Engineer: What surface of the target does the binder cover?

Analyst: The target is Barstar, a barnase inhibitor, here from Lachnospiraceae. The surface of interest spans a helical stretch, a strand near the end of the chain and nearby loops, with both charged and aromatic side chains.

Engineer: The target sequence, possibly one domain of the protein, is: MKNVLLSADGDIKVYSVPDIVEKNLEKIADEFSFEGGLFDVEDFIDWLNKYKYPYKKSVYIETIGCVGDVDELPDQYKNCKWYNF

The binder is a nanobody, numbered sequentially rather than by an antibody scheme, and it starts as: QVQLVESGGGLVQAGGSLRLSCAASGSTSRISSMGWYRQAPGKQRDFLAVISRDGSPTYADSVKGRFTISRDNAKNTAYLQMNSLKVEDTAVYYCAALVRLGRASMYWGQGTQVTVSS

The two are predicted to dock like this:
Amino acid sequence: MKNVLLSADGDIKVYSVPDIVEKNLEKIADEFSFEGGLFDVEDFIDWLNKYKYPYKKSVYIETIGCVGDVDELPDQYKNCKWYNF
Amino acid sequence: QVQLVESGGGLVQAGGSLRLSCAASGSTSRISSMGWYRQAPGKQRDFLAVISRDGSPTYADSVKGRFTISRDNAKNTAYLQMNSLKVEDTAVYYCAALVRLGRASMYWGQGTQVTVSS
């Protein structure tokens, strides 16, 4: 499990996801957008947990708010992959 | 901005094949994934296939085994090889590209008609 940053026009949310999801984050998030056409963090996580990786679920960690750039992130998240829907 | 132009549509007999092309132009360096949809009259637009930047494809169950998506990153072009075509494949086929320039944005082509006759 690895932490990733997800956002859609607002607050950045931290999720713990399977290593395969983190490794392929752009690819998997793009697949979601093409299959559903939605740009929503919670719907993406629900789709992962129901249809793609139901036995190794992604979990919400926290919301870290809106930031203007990576230098405003908490140190523990500065090297995490970030996907903005 | 990204512009998408589909080609290769037309009339084909059932059991036949067509190859669709989608050429992307403009600010193409940030295209992450390209894909294909279709829309039959009176129906919702259906997802068919998507191909990632590294060439990994994903297919809708309805076309798996009959359709093959590919891309040429040097030409910024995606292809849809359609085999064993059926009358129910008749639709307007749309190309889409997901562009990541900060926020992700979906760009669409104008569509190309595919008509499968019995």

What is the evidence based on?

Analyst: Every structure is a computer model, and every effect on binding is predicted from those models, not measured. Each round is compared with the parent sequence, the best design up to that point. The starting nanobody has no reliably modelled position on the target.

Engineer: What does L98→K do in the binder's CDR3?

Analyst: Predicted affinity decreases. A hydrophobic side chain becomes a charged one, but neither version settles on the target, so no contact explains the loss. The parent sequence keeps L98.

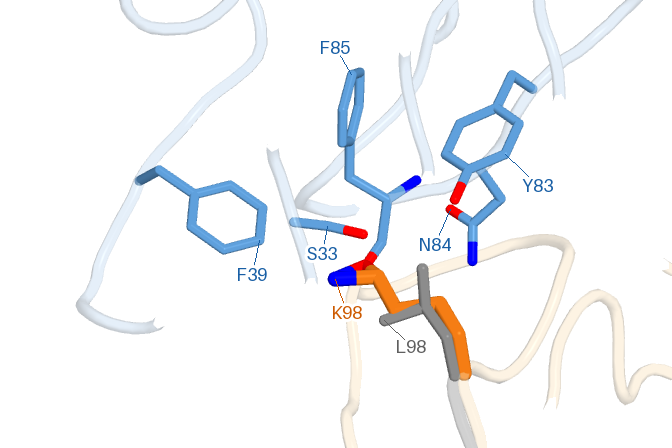
L98→K near target S33, F39 and Y83, with the old binder laid onto the new pose; old side chains are gray, new ones orange and target residues blue. These views use one predicted model apiece and draw its polar contacts as dashes; the text counts only contacts that most of the models share.

Engineer: And S33→Y/M34→W in CDR1?

Analyst: The pair lowers predicted affinity and is dropped. Binder position 34 usually points into a nanobody's core, where tryptophan might be crowded. That is only an inference, since the pose stays uncertain and either aromatic could be responsible.

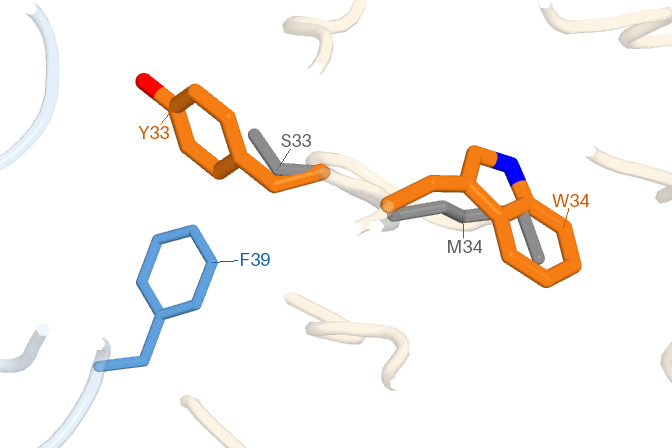
S33→Y/M34→W with target F39, the old binder overlaid on the new pose.

Engineer: How does S32→T/L98→Y fare, across CDR1 and CDR3?

Analyst: It decreases predicted affinity. Both side chains grow, and there are no dependable contacts before or after. Two designs lacking binder L98 have now lost ground, which may suggest that leucine suits the position, though the threonine could contribute here.

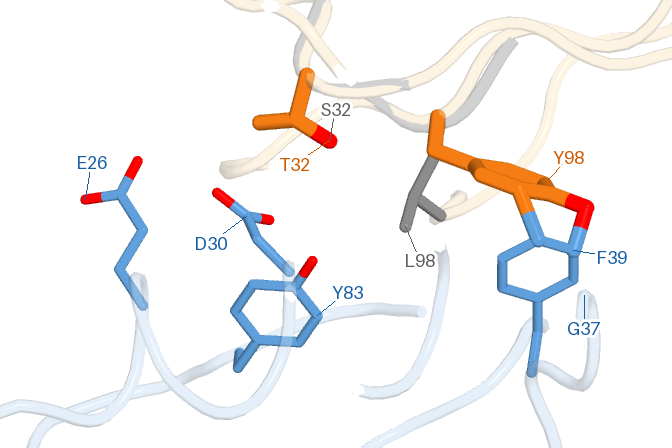
S32→T/L98→Y with target E26, D30, F39 and Y83, the old binder overlaid on the new pose.

Engineer: What about S56→E in CDR2 with A96→W at the base of CDR3?

Analyst: Predicted affinity goes down. One replacement adds negative charge and the other a great deal of bulk. Without a trustworthy pose their effects cannot be separated, and neither is kept.

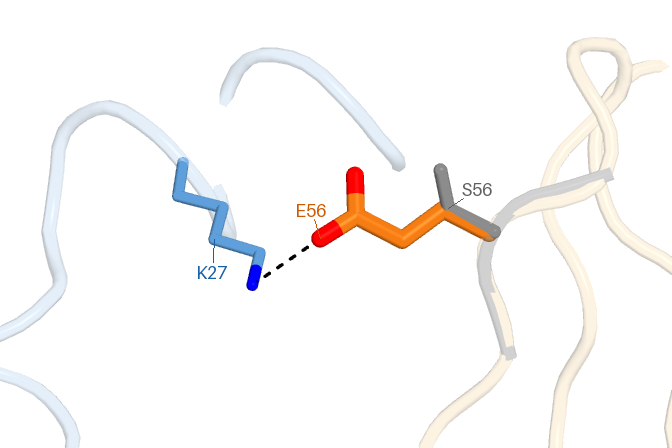
S56→E with target K27, the old binder overlaid on the new pose.

Engineer: What happens with A97→W alone?

Analyst: There is a decrease in predicted affinity, attributable to this one replacement. The base of CDR3 may lack room for so large a ring, although the docking is too uncertain to show it. Alanine stays.

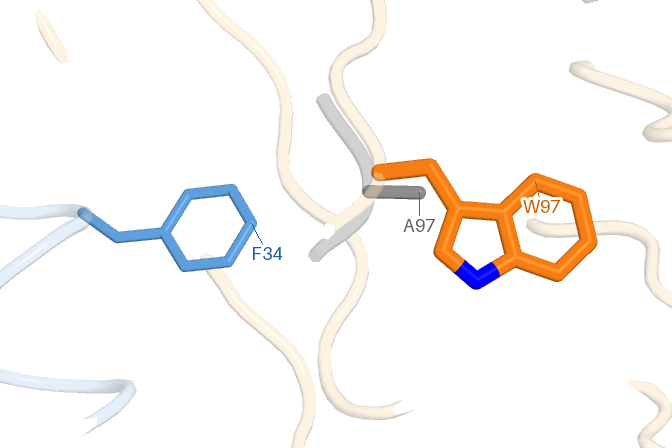
A97→W with target F34.

Engineer: Does R53→P/T58→Q in CDR2 make a difference?

Analyst: Predicted affinity is about the same. Proline removes a charge and restricts the backbone, while glutamine extends a polar side chain. A tie between two designs with no settled pose says little about either position, and the parent sequence stands.

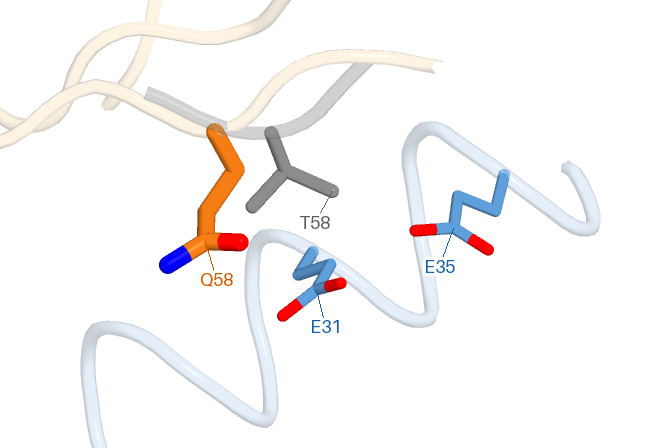
T58→Q with target E31 and E35.

Engineer: How about A96→W/G102→N, both in CDR3?

Analyst: Here predicted affinity decreases, still without a defined interface. Tryptophan at binder position 96 has appeared in two losing pairs, so its size is a plausible problem, but it has not been tried alone.

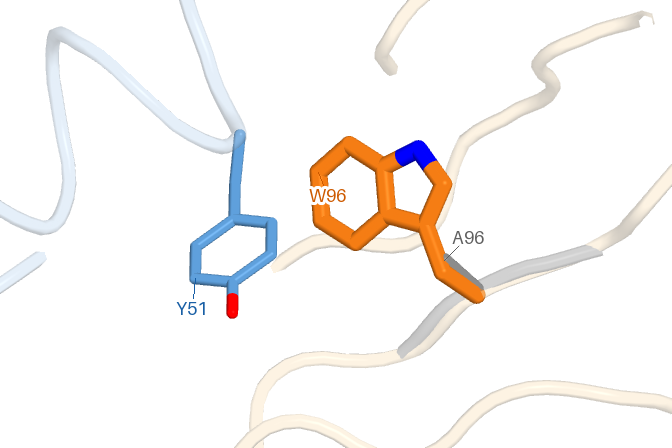
A96→W with target Y51, the old binder overlaid on the new pose.

Engineer: And G102→H by itself?

Analyst: It leaves predicted affinity essentially unchanged and the pose unresolved. Glycine gives a loop unusual freedom, yet this background seems to tolerate a side chain there. With nothing gained, glycine remains.

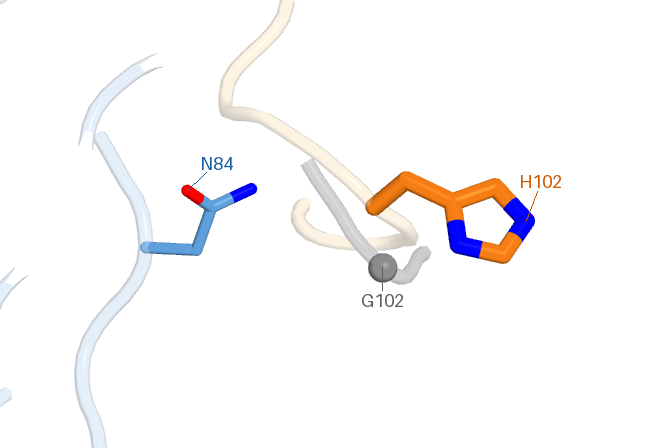
G102→H with target N84.

Engineer: What comes of S33→T/G102→A?

Analyst: A drop in predicted affinity. Each replacement adds just a methyl group, in CDR1 and CDR3 respectively, and no reliable contacts account for the result. Since histidine is tolerated at binder position 102, losing glycine is not an obvious explanation.

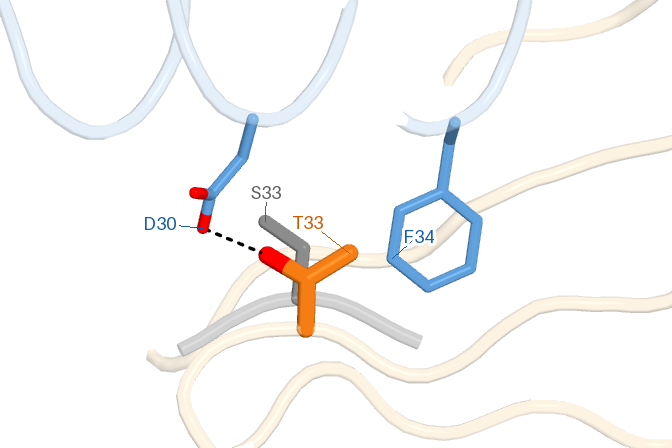
S33→T with target D30 and F34.

Engineer: What if both CDR1 serines change, as S32→N/S33→N?

Analyst: Predicted affinity decreases, so the serines stay. Asparagine can also form hydrogen bonds, but it is larger and holds its polar groups differently. Polarity alone may not be enough here, though neither design docks convincingly.

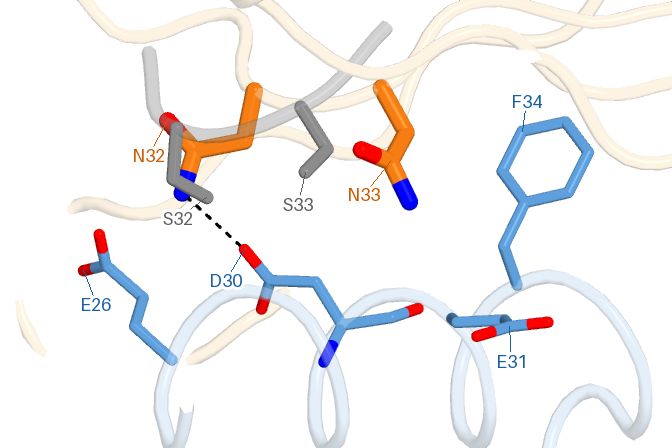
S32→N/S33→N with target E26, D30, E31 and F34.

Engineer: Where does G35→R lead?

Analyst: To lower predicted affinity. At the end of CDR1, a residue with no side chain becomes long and charged, which could crowd its neighbours. The placement remains too doubtful to confirm that, and the replacement is discarded.

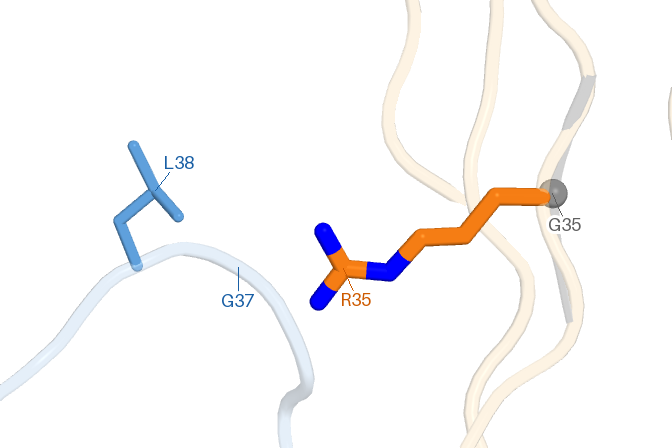
G35→R with target G37 and L38, the old binder overlaid on the new pose.

Engineer: What is the result for D54→G/T58→D?

Analyst: Predicted affinity falls. The pair moves a negative charge along CDR2 and adds flexibility while preserving net charge. Where the charge sits may matter, but there is no firm interface to check that against.

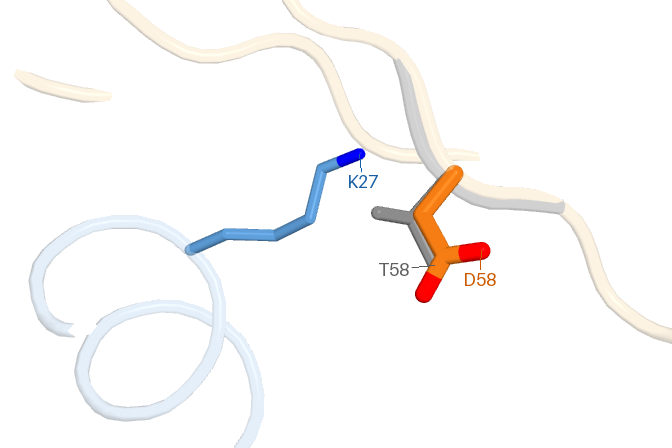
T58→D with target K27, the old binder overlaid on the new pose.

Engineer: And S33→I/G102→R?

Analyst: These decrease predicted affinity, with the pose again undetermined. Every design replacing binder S33 has fared worse, whether with tyrosine, threonine, asparagine or isoleucine. That suggests a preference for small serine, although each carries a second replacement. The parent sequence is still the starting one.

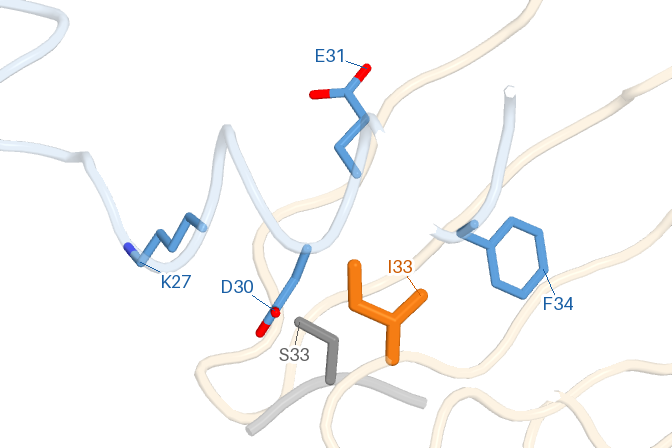
S33→I with target K27, D30, E31 and F34.

Engineer: What does S52→Y in CDR2 do together with R103→K in CDR3?

Analyst: Predicted affinity increases, and the nanobody now takes a well-defined position. Binder Y52 lies against K27, D30 and E31 on the target's helical stretch. Binder K103 rests against D9 in a target loop and forms a salt bridge with it.

Engineer: Why might those side chains suit this surface?

Analyst: A tyrosine ring can cover the carbon portions of charged side chains while its hydroxyl stays compatible with their polar surroundings. Lysine complements aspartate, though so could arginine, whose earlier contacts are unknown. Two separate anchors may fix the orientation, but neither replacement can take the credit alone. Both enter the parent sequence.

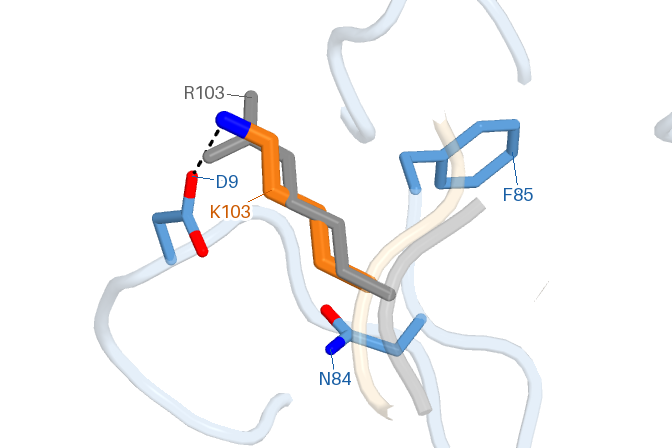
R103→K with target D9, N84 and F85.

Engineer: How does A104→Y in CDR3 compare with that parent sequence?

Analyst: Predicted affinity decreases sharply. Binder A104 makes a backbone-to-backbone hydrogen bond with N84 in the target's strand and sits against target F85. With tyrosine, the defined pose is lost. Backbone pairing needs a close approach, which the large ring probably obstructs, so the replacement is rejected.

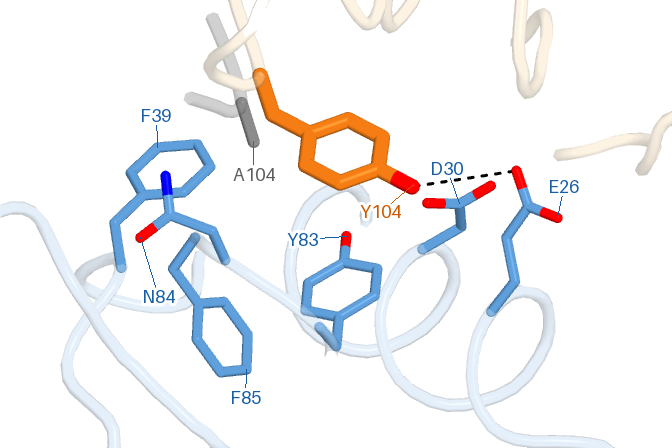
A104→Y with target F39, Y83, N84 and F85.

Engineer: What about P57→A in CDR2 with A104→V?

Analyst: This pair increases predicted affinity and is carried forward. Binder V104 preserves the backbone hydrogen bond to target N84 and leans on target Y83, whereas alanine touches F85. Binder L98 also gains contact with the target's S33.

Valine favors strand geometry and may add hydrophobic surface without the crowding inferred for tyrosine. Binder position 57 has no consistent target contact with either side chain, but removing proline could reshape CDR2, so the gain belongs to the pair.

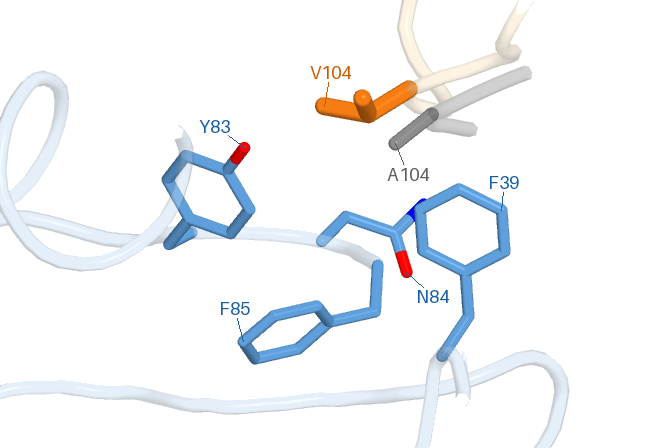
A104→V with target F39, Y83, N84 and F85.

Engineer: What does S56→D in CDR2 change?

Analyst: Predicted affinity holds about level. Binder S56 hydrogen-bonds to target K27, and aspartate turns that into a salt bridge. Charged groups are costly to pull away from water, which may cancel the added attraction. The parent sequence retains serine.

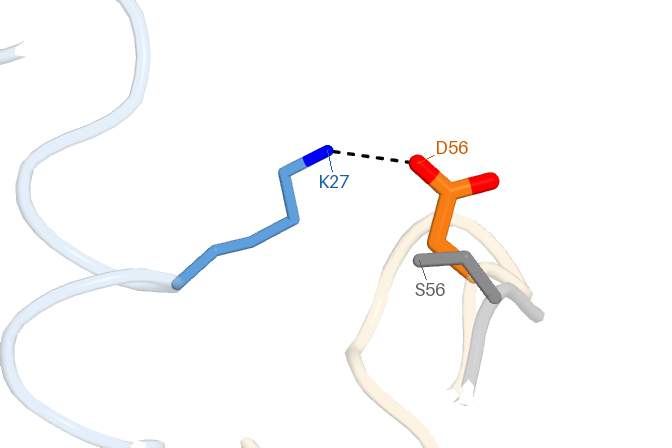
S56→D with target K27.

Engineer: And R100→N in CDR3?

Analyst: It brings a large increase in predicted affinity and joins the parent sequence. Binder R100 forms a salt bridge with target E26, while asparagine makes no persistent target contact. Elsewhere, binder A96 comes to rest against target F34.

Engineer: How can losing a salt bridge help?

Analyst: The contacts do not fully explain it. One inference is that the long arginine holds CDR3 in a less favorable arrangement, and the shorter, neutral residue lets the binder settle closer around target F34.

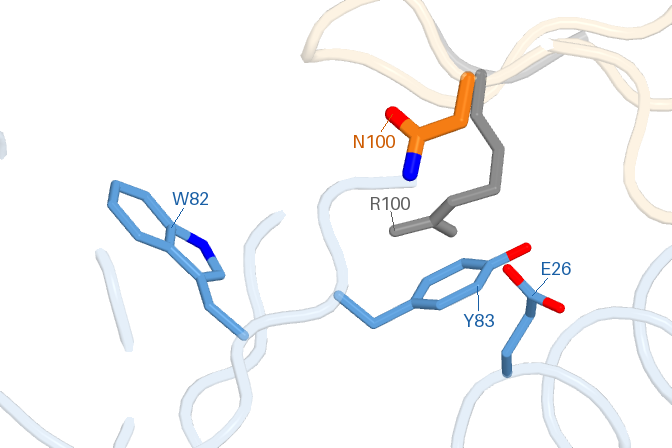
R100→N with target E26, W82 and Y83.

Engineer: Which design is best overall?

Analyst: The one carrying S52→Y/P57→A/R100→N/R103→K/A104→V. Its predicted affinity is far above that of the starting nanobody, and its interface is modelled with confidence.

Its sequence is: QVQLVESGGGLVQAGGSLRLSCAASGSTSRISSMGWYRQAPGKQRDFLAVIYRDGSATYADSVKGRFTISRDNAKNTAYLQMNSLKVEDTAVYYCAALVNLGKVSMYWGQGTQVTVSS

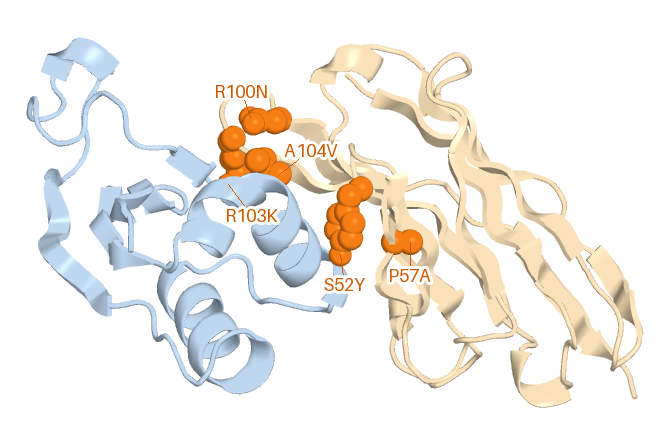
The whole final complex, with the target pale blue, the binder pale orange and side chains that differ from the start as orange spheres.

Engineer: So what does this target want from a binder?

Analyst: The predictions favor a hydrophobic pocket around target F34, formed by binder V50, A96, L98 and M106 with framework Y37 and F47. Binder Y37 also hydrogen-bonds to that residue's backbone, and F47 reaches target E35.

Along the target's helical stretch, they favor an aromatic at binder position 52, covering K27, D30 and E31, with polar partners around it. Binder S32 and S33 hydrogen-bond to target D30, and binder R53 forms a salt bridge with target E26. Target K27 meets binder D54 through a salt bridge and binder S56 through a hydrogen bond. Most of these contacts are inherited from the starting sequence and are not tested individually.

At the target's strand, the models favor close backbone contact, with binder G102 and V104 hydrogen-bonding to N84 and the compact valine against Y83. Positively charged binder K103 pairs with target D9 and lies against F85, while binder position 100 does better short and neutral.

The predictions argue against a large ring at binder position 104. More tentatively, since those rounds lack a reliable pose, they disfavor bulk at binder positions 35, 96 and 97, lysine at 98, and replacing the CDR1 serines. They also caution against valuing a salt bridge for its own sake: gaining one at binder position 56 changes little, and losing one at position 100 accompanies a large predicted gain.